# Mutating an antibody Fv against an ABM domain protein

The target is an ABM domain-containing protein from Acidobacteriota, possibly one domain of a larger chain. The site is mostly helical, with neighboring strands and loops around it.

Target sequence: MFARHVAVKLRPGTLAEFTRVMDNEILPWLRKQKGFLDAITLAVPGGREIVSVSFWDQEESAQVYNSMGYPEVLEILKKILAGTPQVRTFDVVSSTLQKVDLPKTVSSTGRGHRHGDSTTAADRAHRV

Starting Fv: VH: QVQLQQSGAELARPGASVKLSCKATGYTFTKYLIQWVKQRPGQGMEWIGAIHIGQGVTRYTQKFKGKATLTADKSSSTAFMQLRSLASEDSAVYYCAREPLNFNYNAIDYWGQGTTLTVSS VL: QAVVTQESALTTSPGETVTLTCRSSTGDDPVYKEWNWVQEKPDHLFTGLIGGTSNRVPGVPARFSGSLIGDKAALTITGAQTEDEAIYFCALWAAPNIVFGGGTKLTVL

The two are predicted to dock like this:
């Protein structure tokens, strides 16, 4: 599993607008991207700094989103953002999140998380 | 050696469709983007869109949505662009070009030789 | 949409250093600005030179370098050679689009 971390500052007074655009436009579309697992968006209390992390089944899925989808997200957000977002990428090495649960393995060598359907019934059921 | 070999010149009538091809050799076709670019004399270059071969994901500039369709055949390592409802302004040289996937930056590295399309009545 | 402008023509001599520039318009403020440089030789022979504003494409001669100078993208040829006579295009990743300049004809006399 792979994570894409985006840090950015908002223009003054735009947090409510940012949240509406994320919830109503960006996240519904992002859920449809191949290999997308989940996302979380965090704001510094009382500040204008945003951290958004998206989780992907594998690096290639995040790379395709980065090249083919993210430019559209930037266009939607350009009048809300106060600068260029900083993108960082990570392997997911530990998680208690239901949709970002690491595949169980019997070996630590040469085997990563299971590749395939990211929307298995077990993964969805963990949200309860 | 990475090579993008494009199909030969096309002559078409207004209202017709044409399908241009771009055959890739010398690399893993499914791991890369193919960009498509239009060049008209005196008009410079226009970006049409891109396709990620492995996933089949496509992206178009607004002007070419509904005009261009990008596809690929993985078994022949060939990318295609179909242009529909041809008009005189579609007369141009069309290029395919390769872009590696990268989180750090975008780079178009190898280009095809171009396909000249002439639309005349 | 952004408009990208370049010098229409430049002239240099073998062994000299020449710099080509590109500027984006003020009518669009892309959150993400990244430049490519592409060389066109006679008969539509295109070659990528620079990606990510300053990253040389593998196999491109070291005399080609990319940078930013103020608000302009710059392609510098250090020690120009006669085979560098070509048209040079810049391209800007101005999310969501890619926008090309009109090209600079470089003459090496």
């Amino acid at each position: 599993m792979f994570a894409r971390h985006v840090a950015v500052k908002l223009r003054p007074g735009t947090l409510a607008e940012f949240t509406r655009v994320m919830d109503n436009e960006i996240l519904p579309w992002l859920r449809k991207q191949k290999g997308f697992l989940d996302a979380i968006t965090l704001a510094v209390p009382g500040g204008r700094e945003i951290v958004s992390v998206s989780f992907w089944d594998q690096e290639e899925s995040a790379q395709v989103y980065n090249s083919m989808g993210y430019p559209e997200v930037l266009e939607i957000l350009k009048k809300i953002l106060a600068g260029t977002p900083q993108v960082r990428t990570f392997d997911v090495v530990s998680s208690t999140l239901q949709k970002v649960d690491l595949p169980k393995t019997v070996s630590s060598t040469g085997r990563g998380h299971r590749h395939g359907d990211s929307t298995t019934a077990a993964d969805r059921a963990h949200r309860v | 050696q990475v090579q993008l070999q494009q199909s030969g010149a096309e002559l078409a009538r207004p209202g017709a469709s044409v399908k241009l091809s771009c055959k890739a050799t010398g690399y893993t076709f499914t791991k890369y983007l193919i960009q498509w670019v239009k060049q008209r004399p005196g008009q410079g270059m226009e970006w049409i869109g891109a396709i990620h071969i492995g996933q089949g994901v496509t992206r178009y500039t607004q002007k070419f949505k509904g005009k261009a369709t990008l596809t690929a055949d993985k078994s022949s390592s060939t990318a295609f662009m179909q242009l529909r409802s041809l008009a005189s302004e579609d007369s141009a040289v069309y290029y395919c070009a390769r872009e590696p996937l990268n989180f750090n930056y975008n780079a178009i590295d190898y280009w095809g030789q171009g396909t000249t399309l002439t639309v005349s009545s | 949409q952004a408009v990208v402008t370049q010098e229409s023509a430049l002239t240099t001599s073998p062994g000299e250093t020449v710099t080509l520039t590109c500027r984006s318009s003020t009518g669009d403020d892309p959150v993400y600005k990244e430049w490519n440089w592409v060389q066109e030789k006679p008969d539509h022979l295109f070659t990528g030179l620079i990606g990510g504003t300053s990253n040389r494409v593998p196999g491109v001669p070291a005399r080609f370098s990319g940078s930013l100078i103020g608000d302009k993208a710059a392609l510098t040829i250090t020690g120009a050679q006669t085979e560098d006579e070509a048209i040079y295009f810049c391209a800007l990743w101005a999310a969501p689009n890619i926008v090309f300049g009109g090209g600079t004809k470089l003459t090496v006399l």

Every structure here, and every gain or loss, is a computational estimate rather than a measurement. H: and L: mark the antibody's heavy and light chains, target residues have no prefix, and numbering is sequential along each chain.

Initially, H:F103 in CDR-H3 nestles among F2, E59, A62, Q63, N66 and T89. CDR-H2 covers V64 and M68, while the light chain meets the helix from P71 to K78. Each candidate is built on and compared with the working design, meaning the best so far.

## H:Q55L + H:T58S + H:F103S

This candidate is far inferior by the score and is dropped. Beforehand, H:Q55 rests against K34 and V64, H:T58 grazes M68, and H:F103 spans helix and strand residues. The mutant cannot be placed reliably, so its contacts are unknown. Replacing a broad aromatic ring with serine is the likeliest cause, though the mutations are not separated here.

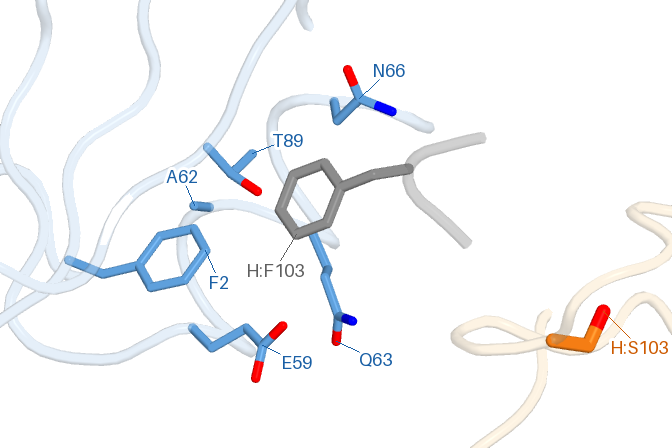
H:F103S laid onto the earlier pose near F2, E59, A62, Q63, N66 and T89, with the old side chain gray, the new one orange and target residues blue. Throughout, dashed lines are the polar contacts of just the one model drawn; the discussion ignores those that don't recur across predictions.

## L:A95G

L:A95G is predicted to stabilize the complex and enters the working design. The CDR-L3 alanine lies against P71 and L74, whereas glycine only brushes P71 and E75. Elsewhere, L:P30 gains a backbone-to-backbone hydrogen bond with T84, L:Y32 meets K78, and H:H52 meets E60. Removing the methyl group and freeing the backbone may let the neighboring loops settle more favorably.

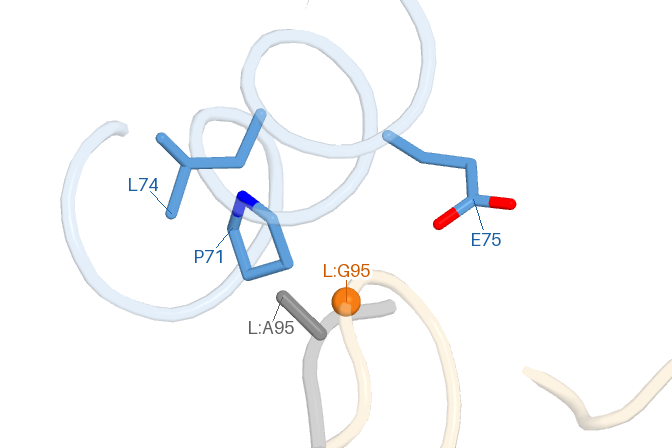
L:A95G with target residues P71, L74 and E75.

## L:N97Y

Tyrosine here is inferior by the score, so asparagine stays. Neither residue holds a persistent contact with the target, and the interface offers no explanation. The larger ring might disturb CDR-L3 itself.

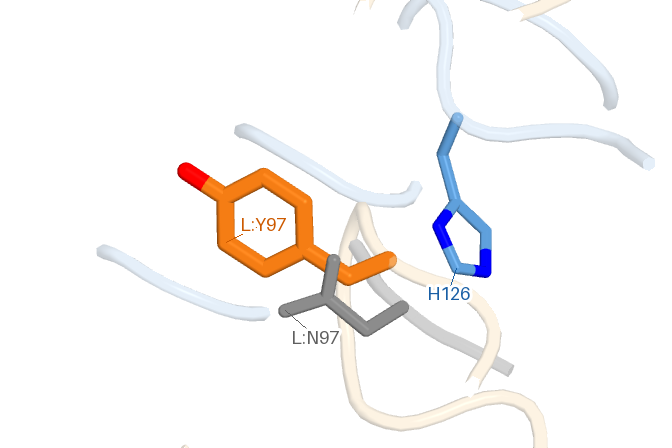
L:N97Y with target residue H126.

## L:A94V

This mutation is predicted to destabilize the complex and is discarded. Alanine has no lasting target contact, and valine only just reaches E75. Although L:Y32 gains a hydrogen bond to K78, the L:P30 bond to T84 disappears, as does the packing of L:P96 against E75 and H:A50 against M68. The branched side chain may shift the loop while offering little in return.

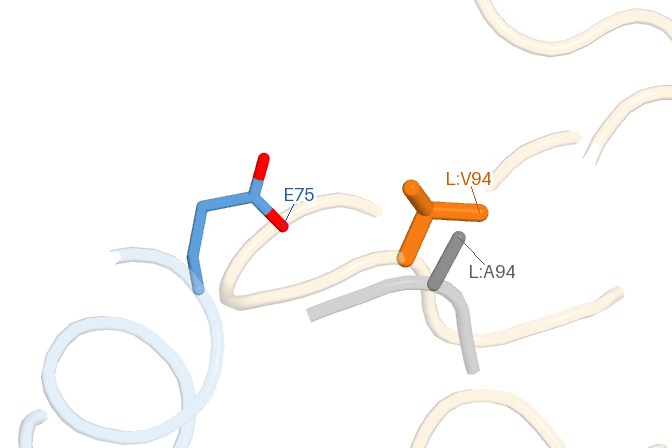
L:A94V beside target residue E75.

## H:V57I

By the score, isoleucine is inferior, and valine remains. H:V57 in CDR-H2 contacts both V64 and M68, but isoleucine keeps only M68. Both side chains are hydrophobic and branched, which suggests that shape matters more on this patch than extra nonpolar surface.

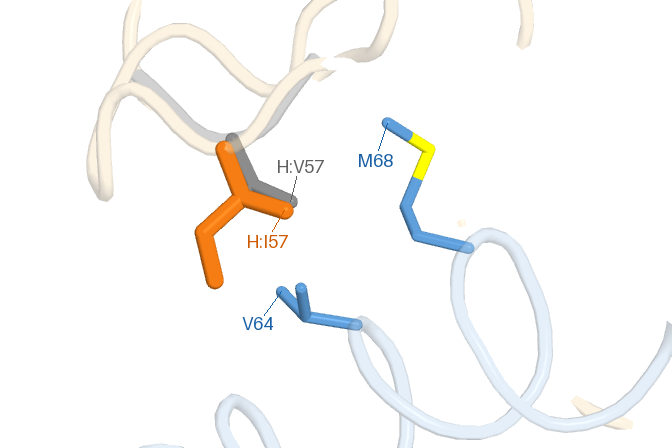
H:V57I with target residues V64 and M68.

## L:P96G

The prediction is that L:P96G destabilizes the complex, so it is not kept. Proline leans on E75 in the working design, while glycine merely skims P71. H:Q55 gains a hydrogen bond to S61 and H:R59 a salt bridge with E72, but L:P30 loses its bond to T84. Proline's rigidity may help position the light-chain loops.

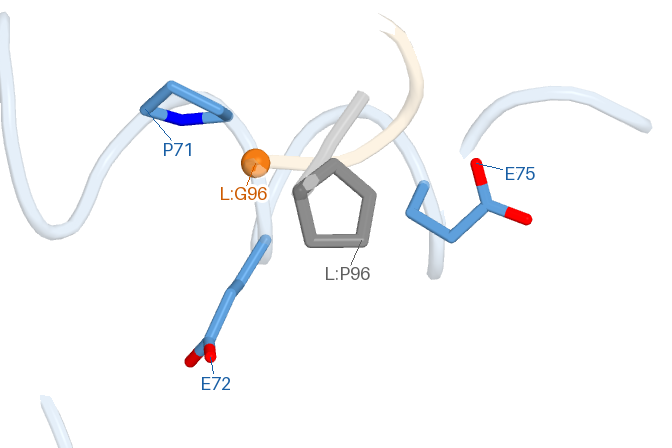
L:P96G near target residues P71, E72 and E75.

## L:P96F

Phenylalanine is also inferior by the score, leaving proline in place. Its ring sits against E72 instead of E75. New hydrogen bonds join H:Q55 to S61 and H:R59 to the M68 backbone, but L:P30 releases T84, L:Y32 leaves K78, and H:A50 leaves M68. With both a smaller and a larger replacement losing, proline's backbone geometry looks more important than size.

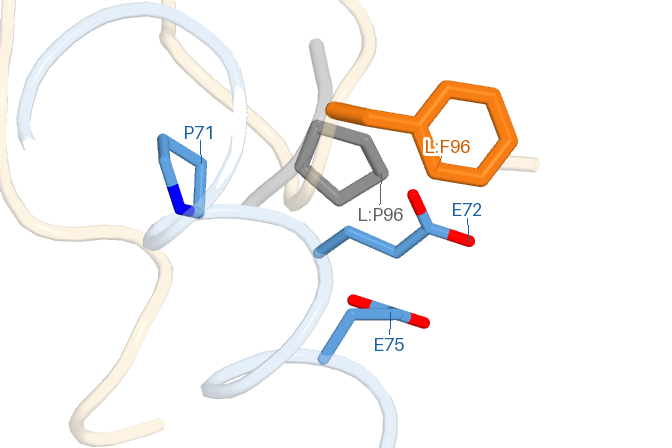
L:P96F near target residues P71, E72 and E75.

## H:L101T + L:P96G + L:N97Y

Together these are predicted to destabilize the complex greatly, and none is retained. Leucine's packing against Q63 gives way to threonine's faint contact with Q63 and S67. L:G96 trades E75 for a light touch on P71 and E72, and L:Y97, like the asparagine, has no steady partner.

H:R59 gains bonds to E72 and the M68 backbone. However, the backbone hydrogen bonds from H:N102 to N66 and L:P30 to T84 vanish, and H:F103 loses E59. Both light-chain mutations already lose individually, so threonine's share is unclear.

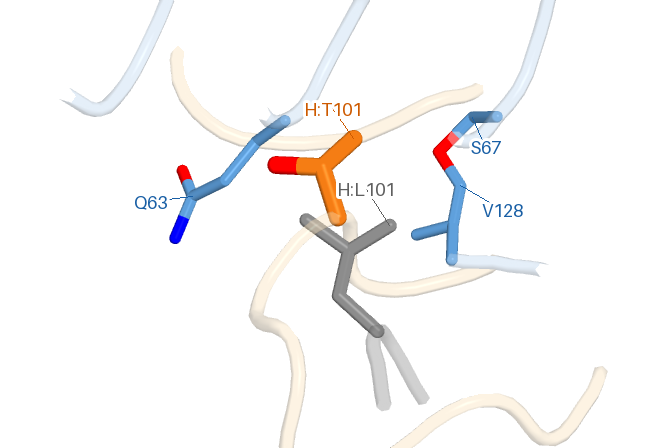
H:L101T with target residues Q63, S67 and V128.

## H:T58S

On its own, H:T58S is superior by the score and is carried forward. Either residue only grazes M68, so the contact changes lie around it. H:L33 moves from M68 to S67, H:Q55 reaches E60, and H:R59 hydrogen-bonds to the S67 backbone, while H:A50 loses M68 and H:N102 its bond to N66.

Removing threonine's branch may let CDR-H2 reseat along the helix. The result also suggests that serine here is not what sinks the first candidate.

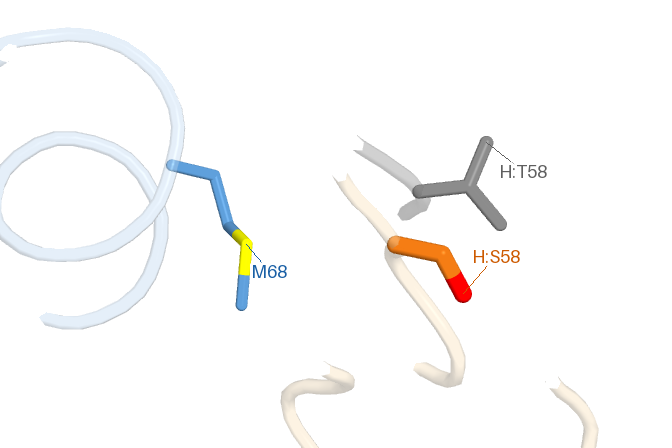
H:T58S beside target residue M68.

## H:N106R

Arginine at this CDR-H3 position is predicted to destabilize the complex and is rejected. Asparagine has no regular target partner, whereas arginine lies against S67 and hydrogen-bonds to its backbone. H:L33 shifts from S67 back to M68, and H:H52 and H:Q55 lose E60, although H:Q55 meets K34 and H:K31 forms a salt bridge with E60. Arginine may be competing for surface that its neighbors already use.

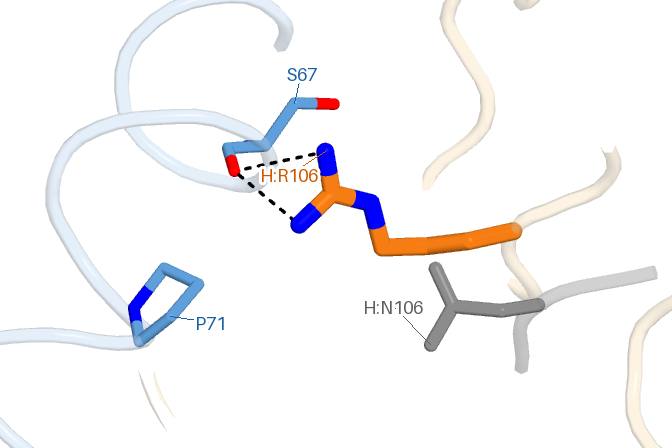
H:N106R with target residues S67 and P71.

## H:E99V + H:L101T + L:E34Q

This combination is far inferior by the score and is set aside. Neither glutamate engages the target consistently, nor do their replacements, and threonine again loosens the contact with Q63. H:R59 exchanges S67 and P71 for bonds to the M68 backbone and E72, while L:W93 meets P71. H:L101T is now shared by two large losses, but removing two charges could also upset the antibody's own loops.

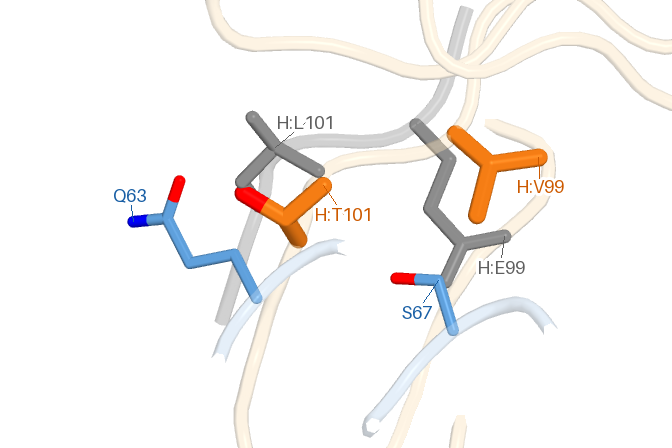
H:L101T and H:E99V with target residues Q63 and S67.

## H:A107D

A large destabilization is predicted for H:A107D, so alanine stays. Neither residue maintains a target contact. Elsewhere, H:Q55 loses E60, H:R59 loses P71, and a salt bridge between L:D29 and K78 breaks, while H:L33 regains M68 and H:N102 its bond to N66. These shifts do not clearly explain so large a loss. A charge near the base of CDR-H3 may be hard to accommodate.

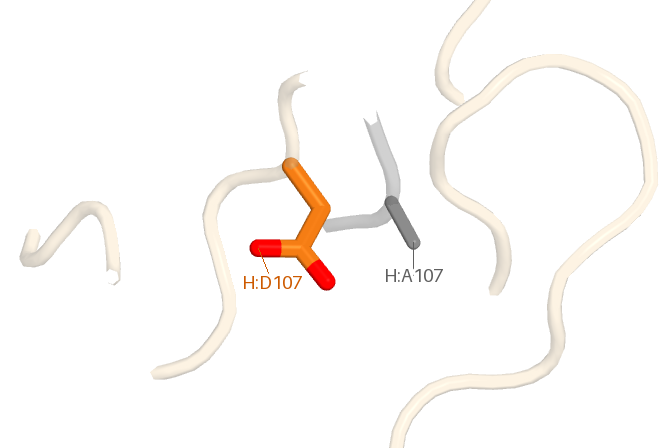
H:A107D, with no target residue close enough to draw.

## H:A107D + L:V31A + L:Y32F

By the score this candidate is far inferior, and the working design stands. In CDR-L1, L:V31 contacts L74, K78 and L81; alanine gives up that packing and keeps only the backbone hydrogen bond to T84. L:Y32 lies against L74, E75 and K78 and hydrogen-bonds to E75, whereas phenylalanine, lacking the hydroxyl, contacts K78 and L81.

H:D107 still has no steady partner, and among other shifts, H:R59 again loses P71 and L:D29 loses K78. Since H:A107D alone causes a large loss, the light-chain mutations cannot be judged separately.

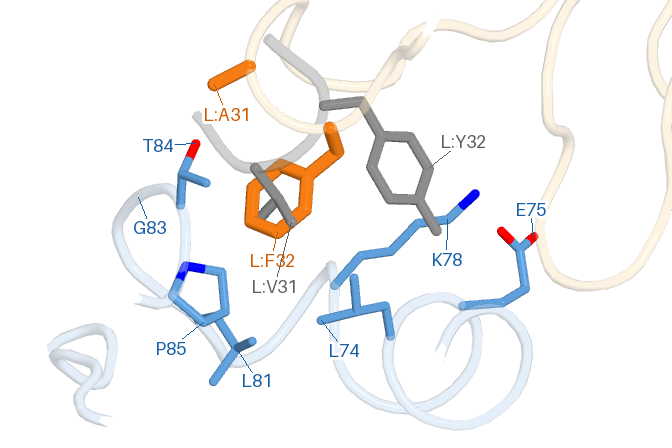
L:Y32F and L:V31A with target residues L74, E75, K78, L81 and T84.

## H:I51V

H:I51V is predicted to destabilize the complex and is not adopted. Both residues make only glancing contact with M68, and H:N102 even recovers its bond to N66, so the contacts do not explain the loss. Isoleucine may support CDR-H2 better from within.

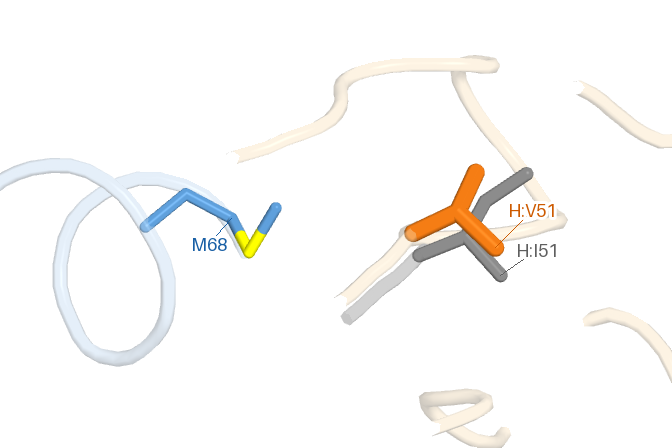
H:I51V beside target residue M68.

## H:R59K

Lysine comes out inferior by the score, so arginine is retained. It preserves the hydrogen bond to the S67 backbone and the contact with M68, but misses P71. H:L33 moves from S67 to M68, H:Q55 moves from E60 to K34, H:N102 regains N66, and L:D29 loses its salt bridge. As the charge is unchanged, arginine's reach and flat guanidinium group probably matter.

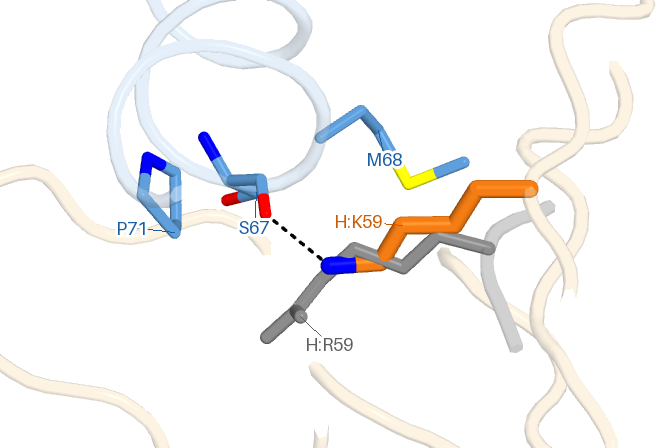
H:R59K with target residues S67, M68 and P71.

## H:G54A + L:Y32F + L:W93F

These mutations are jointly predicted to stabilize the complex, and all are kept. H:A54 brushes E60 just as glycine does, and neither L:W93 nor L:F93 has a sustained target contact. L:F32 keeps L74 and K78 but gives up tyrosine's packing and hydrogen bonds with E75. H:N102 regains its bond to N66, while H:H52 loses E60 and L:D29 loses K78.

The contacts do not readily explain the gain. Alanine might stiffen CDR-H2, or the smaller aromatics might fit better, but no single mutation can take the credit.

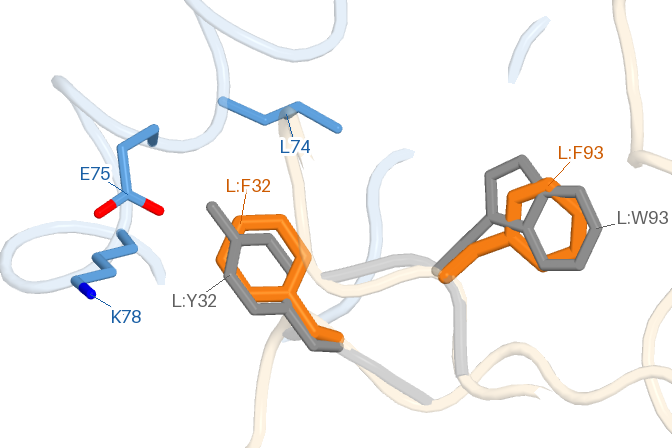
L:Y32F and L:W93F with target residues L74, E75 and K78.

## H:G54A + H:T58S + L:Y32F + L:W93F + L:A95G

The best design overall carries these five mutations. It is far superior to the start by the score, and its interface is predicted with confidence.

Final Fv: VH: QVQLQQSGAELARPGASVKLSCKATGYTFTKYLIQWVKQRPGQGMEWIGAIHIAQGVSRYTQKFKGKATLTADKSSSTAFMQLRSLASEDSAVYYCAREPLNFNYNAIDYWGQGTTLTVSS VL: QAVVTQESALTTSPGETVTLTCRSSTGDDPVFKEWNWVQEKPDHLFTGLIGGTSNRVPGVPARFSGSLIGDKAALTITGAQTEDEAIYFCALFAGPNIVFGGGTKLTVL

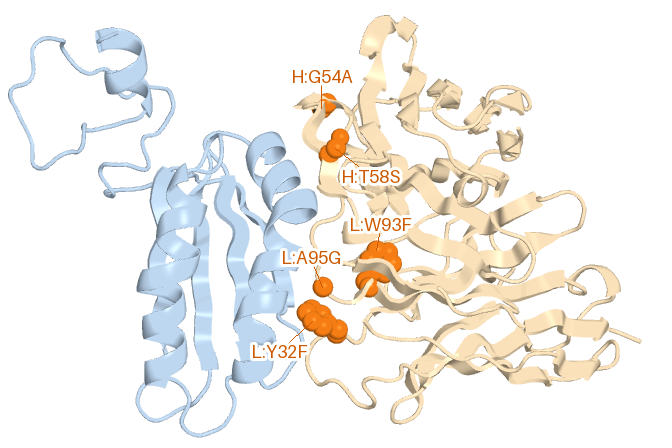
The final complex, with the target pale blue, the binder pale orange and side chains that differ from the start as orange spheres.

## What this target wants from a binder

The favored models keep an aromatic ring at H:F103, against F2, R4, T89 and the helix from E59 to N66. Beside it, leucine at H:L101 covers Q63 and the H:N102 backbone bonds to N66. The case for that phenylalanine and leucine rests on contacts and combined mutations.

In CDR-H2, the predictions favor compact H:V57 over V64 and M68, long H:R59 reaching S67 and P71, and small H:S58 between them. Polar H:Q55 adds hydrogen bonds to K34 and E60.

On the light chain, they favor nonpolar L:V31 and L:F32 across L74, K78 and L81, backbone hydrogen bonds to T84, and flexible L:G95 beside rigid L:P96.

The predictions argue against aspartate at H:A107, trimming H:I51, and the larger replacements tried at H:V57, H:N106, L:A94 and L:N97. Several inferior candidates gain hydrogen bonds or salt bridges, so judge a new contact by what it displaces.